The target is profilin from the Dictyostelia, the cellular slime molds: MSWQGYVDEQLIGTGLLENAAILSVADGSVWGVKPSDFIKSGEGANIVELYKSPSNAFSKGIVIGGVKYMGIKADERSLYGKKGATGVACAKTNQCIIIGYYNEKQQPGNAALCVEKLADYLIDNGY

The starting binder is a nanobody: DVQLVESGGGLVQPGGSLRLSCAASESISGFTTMAWYRQGPGEQRELVAVIIFGDRTFYADSVKGRFTISRDNAKNMVYLLMSNLRPEDTAVYYCNRGRKEPWGQGTQVTVSS

Residues are numbered sequentially along each chain, not by an antibody convention. The site on the target comprises a helical stretch from Tyr6 to Thr14, the following loop and Glu18, and a second helix from Asn110 to Tyr121 with the loop before it. All three binder CDR loops and part of the framework meet this surface. Every structure and binding effect here is computed rather than measured, and may be mistaken.

## Mutant 1: Y59H

In the starting design, our current lead, CDR2 residue Tyr59 hydrogen-bonds through its backbone to target Gln107. In the prediction, Y59H seems to hurt binding badly. His59 keeps no lasting contact, and binder Arg99 loses touch with target Gly15. Histidine has the same backbone atoms as tyrosine, so the contacts alone do not explain the loss.

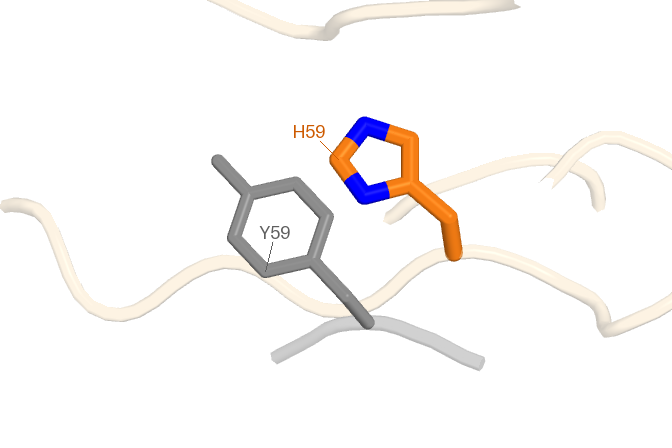
Y59H, with the old side chain gray and the new one orange; target residues, blue in these close-ups, are too distant to appear here. The close-ups each come from a single predicted structure, whose polar contacts are dashed; the text follows the consensus of the predictions, so the two can differ.

## Mutant 2: R99I

Arg99, in CDR3, forms a salt bridge with target Glu18, hydrogen-bonds to the backbone of Ile12 and Leu17, and lies against Gly13 and Gly15. The predicted effect of R99I on binding is strongly unfavorable. No reliable complex emerges. Isoleucine lacks arginine's reach, charge and hydrogen-bond donors, all of which this polar patch probably needs.

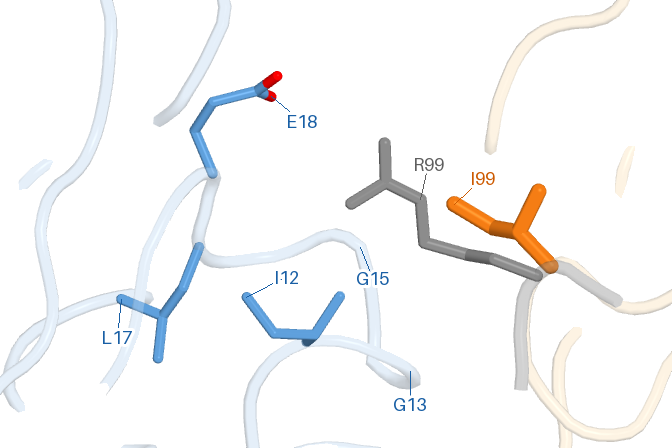
R99I beside target Ile12, Gly13, Gly15, Leu17 and Glu18.

## Mutant 3: T32S

Thr32, in CDR1, has no persistent contact with the target. Carrying T32S, the binder is predicted to bind better than the current lead. Ser32 just grazes target Glu9, and the neighboring binder Thr33 gains a backbone hydrogen bond to that glutamate. Removing a methyl group may let the loop settle closer. This mutant becomes the current lead.

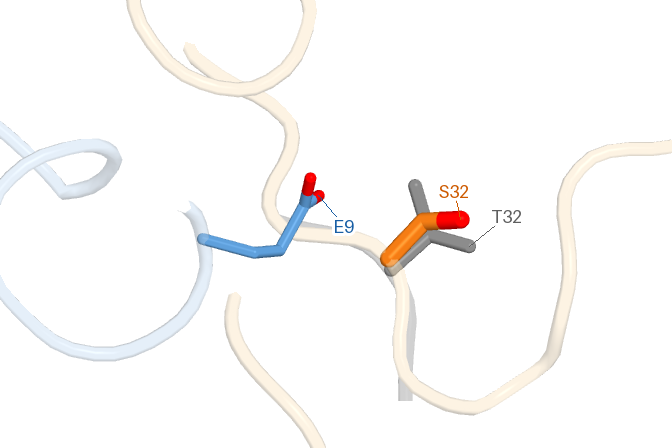
T32S near target Glu9.

## Mutant 4: R56F

Arg56, in CDR2, rests against target Lys117, bringing like charges together. R56F pushes predicted binding sharply downward. The model cannot place the mutant with confidence. Removing the repulsion is evidently not enough, and a broad, rigid ring may fit poorly where a flexible chain lay.

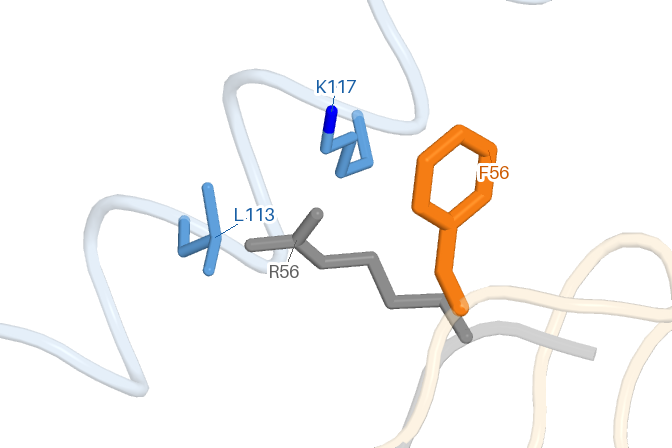
R56F with target Leu113 and Lys117.

## Mutant 5: G98A

Gly98, in CDR3, only brushes target Asp8 and Gly13. Of the current lead and the G98A mutant, the better predicted binder is the mutant. Ala98 nestles against target Glu9 and Gly13. Its methyl group probably fills a small gap and may also stiffen the loop. The current lead now carries T32S/G98A.

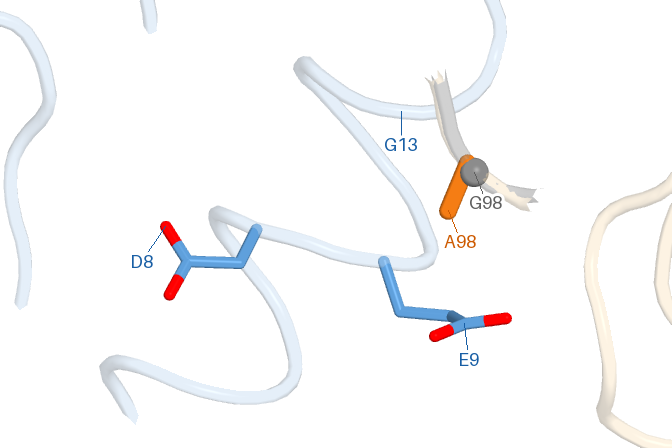
G98A with target Asp8, Glu9 and Gly13.

## Mutant 6: S32T/F58L/R99L

Ser32 grazes target Glu9, Phe58 in CDR2 covers target Leu16, Asn110 and Leu113, and Arg99 reaches target Gly13, Leu17 and Glu18. Together, the substitutions seem to hurt modeled binding severely. The binder finds no dependable position. Losing the arginine is a likely cause, but the mutant also undoes a helpful substitution and shrinks a hydrophobic contact, so the blame cannot be divided.

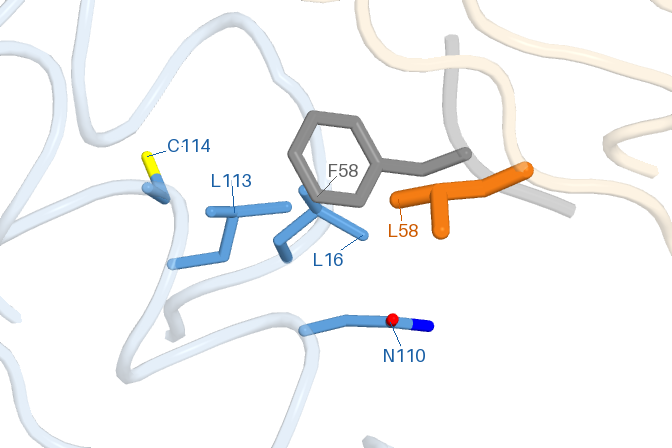
F58L with target Leu16, Asn110, Leu113 and Cys114.

## Mutant 7: T33A/R56I/R99T

Thr33 hydrogen-bonds with target Glu9 and touches Thr14, Arg56 adjoins target Lys117, and Arg99 pairs with target Glu18. The computed effect of this combination is highly unfavorable for binding. Its placement is uncertain. Threonine at 99 is polar but short and uncharged, which could account for the result and leaves the other two substitutions unjudged.

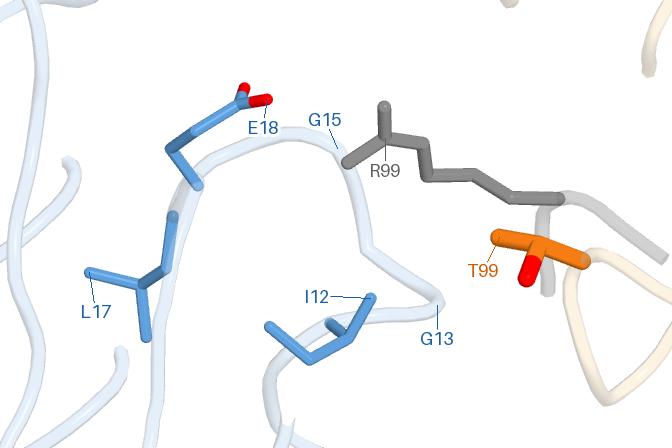
R99T beside target Ile12, Gly13, Gly15, Leu17 and Glu18.

## Mutant 8: R99F

Here the only substitution is at Arg99, the partner of target Glu18 and the Leu17 backbone. With R99F, the binder is expected to be greatly impaired relative to the current lead. No credible complex forms in the model. Phenylalanine supplies bulk without charge or donors, suggesting that size alone does not satisfy this patch.

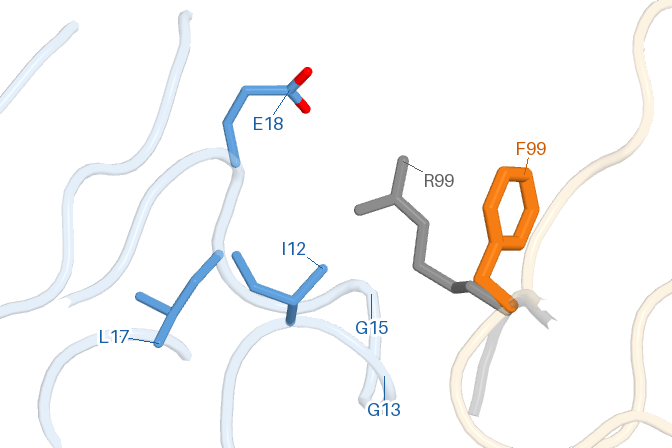
R99F beside target Ile12, Gly13, Gly15, Leu17 and Glu18.

## Mutant 9: F31Y

Phe31, in CDR1, sits among target Met1, Tyr6, Gln10 and Tyr121, and its backbone hydrogen-bonds to Gln10. F31Y drives predicted binding steeply down. Tyr31 holds none of these contacts. Binder Ser32 now meets target Gln10, while binder Thr33 loses its backbone hydrogen bond and packing with target Glu9. The added hydroxyl probably finds no room or partner in the pocket, displacing the loop.

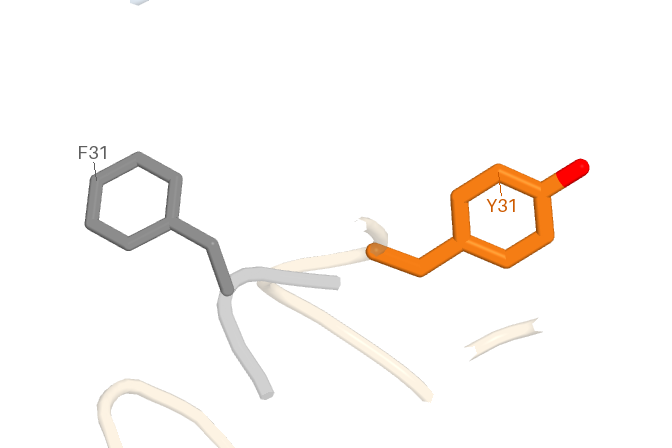
F31Y, with the earlier binder superimposed on the new pose and no target residue near enough to draw.

## Mutant 10: S32I/F53I/A98L

Ser32 lies at the edge of target Glu9, and Ala98 against target Glu9 and Gly13. Phe53, in CDR2, spans target Gln10, Lys117, Leu118 and Tyr121. Between this mutant and the current lead, the prediction favors the lead by a wide margin. The mutant has no trustworthy docked position. Larger residues at 32 and 98 may crowd the helix, and position 53 loses its ring, but these effects are not separated.

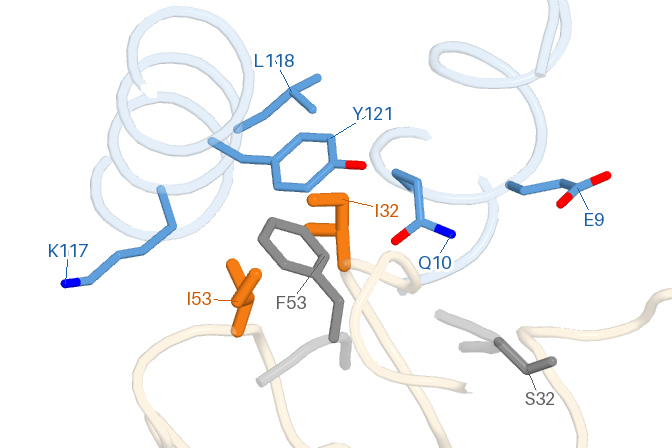
F53I and S32I with target Glu9, Gln10, Lys117, Leu118 and Tyr121.

## Mutant 11: R99I

This substitution returns in the T32S/G98A background, where Arg99 still contacts target Gly13, Leu17 and Glu18. By prediction, it seems to damage binding heavily. Again the complex is unresolved. The gains at 32 and 98 apparently cannot compensate for the missing salt bridge and hydrogen bonding.

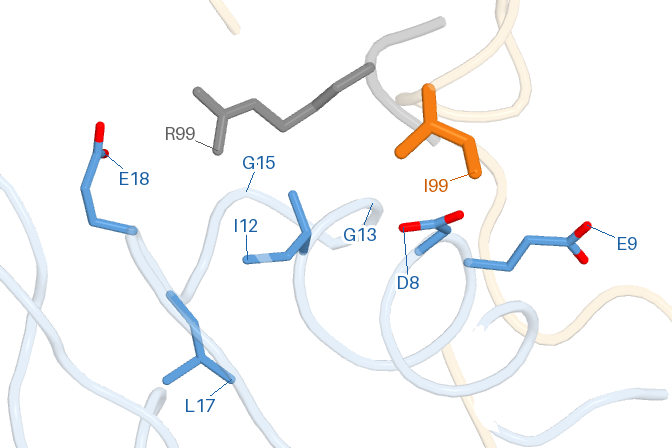
R99I with target Asp8, Glu9, Ile12, Gly13, Gly15, Leu17 and Glu18.

## Mutant 12: S32V/I52V/R97S

Ser32 lightly touches target Glu9, Ile52 in CDR2 skims target Thr14, and Arg97 in CDR3 forms a salt bridge with target Glu9. The modeled effect on binding is very unfavorable. No convincing arrangement is found. Removing a positive partner of Glu9 while placing a nonpolar valine nearby is a plausible cause, though no substitution is isolated.

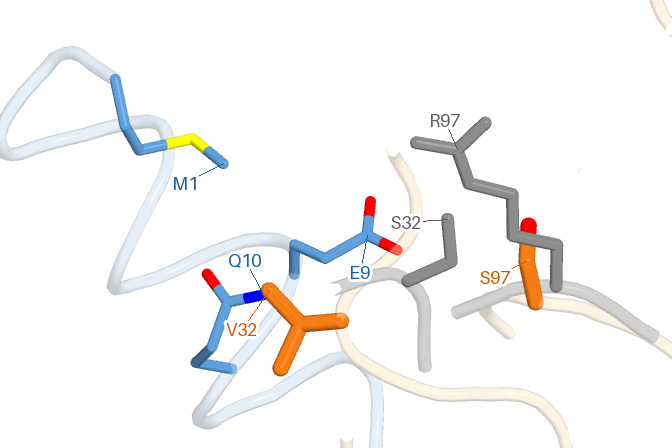
S32V and R97S, superimposed on the earlier design's pose, with target Met1, Glu9 and Gln10.

## Mutant 13: F58L

Phe58 lies across target Leu16, Asn110 and Leu113. Carrying F58L alone, the binder is predicted to be far weaker than the current lead. It cannot be docked reliably. Leucine is also hydrophobic, so the patch probably needs the ring's broad, flat surface. This substitution could by itself have sunk mutant 6.

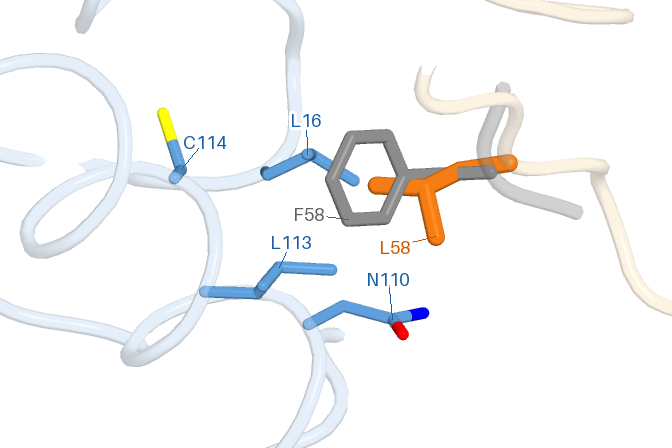
F58L with target Leu16, Asn110, Leu113 and Cys114.

## Mutant 14: T33P/D55G/R56I

Thr33 hydrogen-bonds with target Glu9 and lies against Glu9 and Thr14. Asp55, in CDR2, makes no regular contact, and Arg56 sits by the like-charged target Lys117. The combination moves predicted binding upward.

Pro33 gives up the hydrogen bonds but fits against target Glu9, Gly13 and Thr14. Gly55 stays clear of the target, and Ile56 touches Lys117 without repelling it. Elsewhere, binder Ser32 gains a hydrogen bond to target Glu9, framework Leu47 reaches target Leu16, and the Tyr59 backbone bonds to target Asn110, although binder Ala98 leaves target Gly13. A firmer CDR1 and relief of the repulsion may both contribute, but the credit belongs to the set. All three substitutions join the current lead.

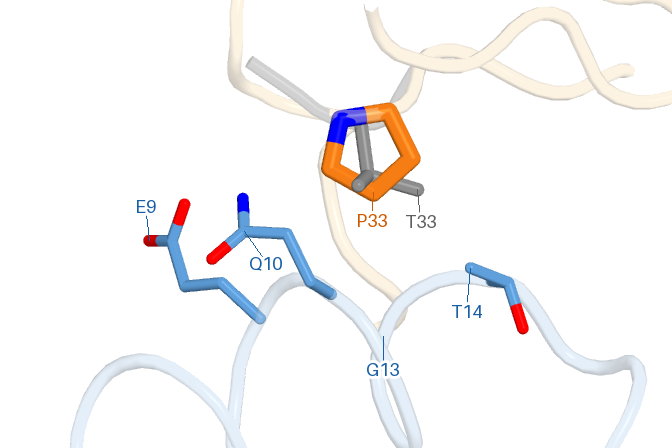
T33P with target Glu9, Gln10, Gly13 and Thr14.

## Mutant 15: P33A

Pro33 contacts target Glu9, Gly13 and Thr14. Of the current lead and the P33A mutant, the lead is the better predicted binder. Ala33 retains only Thr14, and binder Lys100 no longer lies against target Glu9. Proline's ring probably provides both surface and loop rigidity. This ranks proline above alanine without showing how much it gained over threonine.

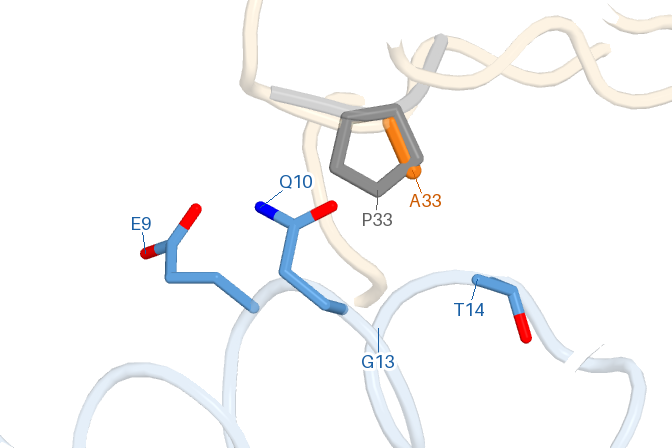
P33A with target Glu9, Gln10, Gly13 and Thr14.

## Mutant 16: G54L/G55D/I56S

In CDR2, Gly54 and Gly55 have no stable target contacts, while Ile56 touches target Lys117. These substitutions seem to matter little for predicted binding. Leu54 and Asp55 remain off the target, Ser56 still meets Lys117, and binder Phe58 now reaches it too. Unless opposing effects cancel, this turn is tolerant and does not need a hydrophobic residue at 56. The current lead stands.

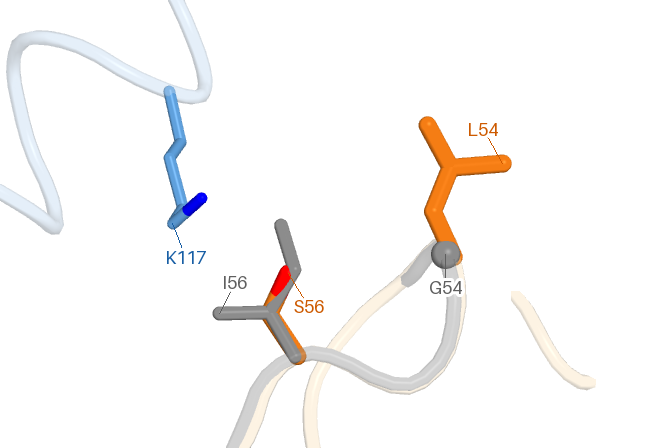
I56S and G54L near target Lys117.

## Mutant 17: Y59S

The Tyr59 backbone now hydrogen-bonds to target Gln107 and Asn110. The predicted effect of Y59S on binding is roughly neutral. Ser59 keeps the Asn110 bond, although both it and framework Asp61 lose backbone bonds to Gln107. In this background the ring appears dispensable, as suits a contact made through the backbone. Why histidine fared so poorly in the starting design remains unexplained. The current lead is kept.

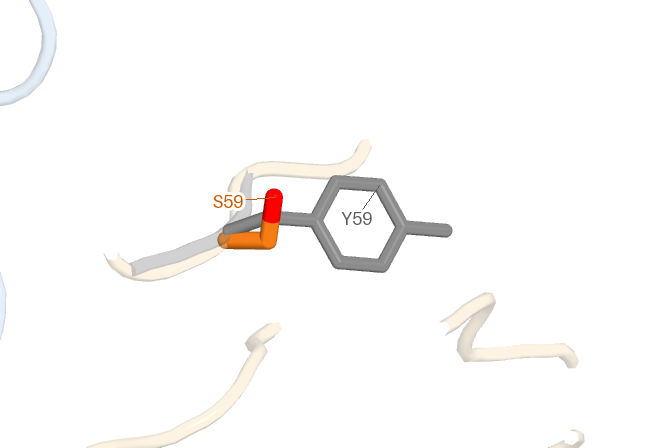
Y59S, with no target residue close enough to be shown.

## Mutant 18: F53I

Phe53 lies among target Gln10, Lys117, Leu118 and Tyr121. With F53I, the binder is predicted to be much impaired relative to the current lead. Ile53 reaches only Tyr121. Binder Asp61 also loses its backbone bond to target Gln107, and binder Arg99 loses packing with target Ile12 and a backbone bond to Gly13. The ring probably bridges the two helices, and a shorter, branched side chain may let the whole binder shift.

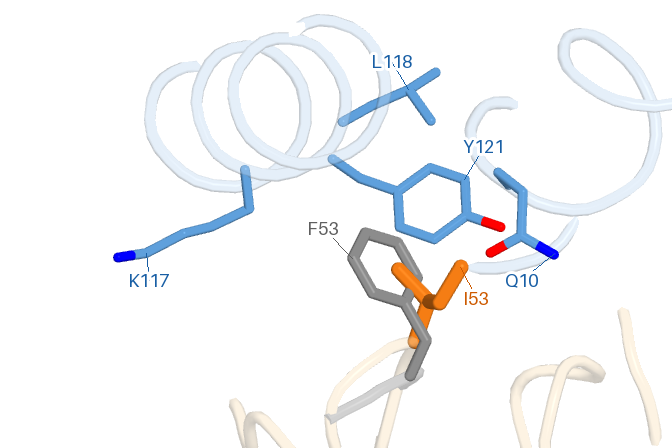
F53I with target Gln10, Lys117, Leu118 and Tyr121.

## The resulting design

The best design overall is mutant 14, which carries T32S/T33P/D55G/R56I/G98A. It is predicted to bind far better than the starting nanobody, and its interface is modeled with confidence.

Its sequence is: DVQLVESGGGLVQPGGSLRLSCAASESISGFSPMAWYRQGPGEQRELVAVIIFGGITFYADSVKGRFTISRDNAKNMVYLLMSNLRPEDTAVYYCNRARKEPWGQGTQVTVSS

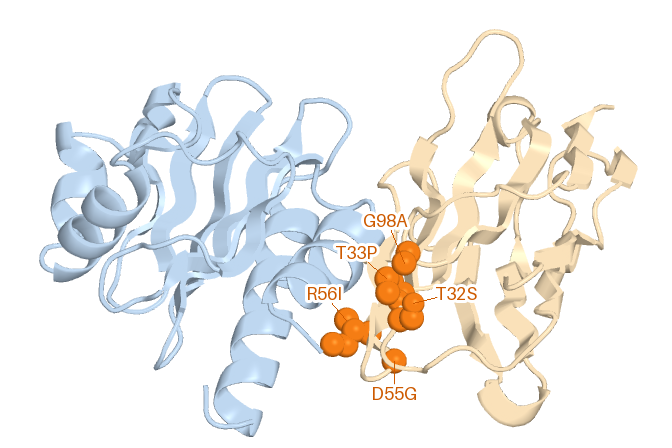
The whole final complex, with the target pale blue, the binder pale orange and side chains that differ from the start as orange spheres.

## What this target wants

The predictions favor phenylalanine at binder positions 31, 53 and 58. Phe31 occupies the pocket by target Tyr6 and Gln10, Phe53 bridges Gln10 and the Lys117 to Tyr121 stretch, and Phe58 covers Leu16 and Leu113. They also favor arginine at 99, facing target Glu18 and the nearby backbone. Binder Arg97 and Lys100 supply positive charge to target Glu9, though neither is tested alone.

Against the helix bearing target Glu9, Gly13 and Thr14, compact residues do best in the models: serine at binder position 32, proline at 33 and alanine at 98. Positions 54, 55 and 59 appear more forgiving, and 56 accepts isoleucine or serine in the combinations tried.

The predictions argue against tyrosine at 31, aliphatic replacements at 53 or 58, phenylalanine at 56, histidine at 59 and every uncharged residue tried at 99.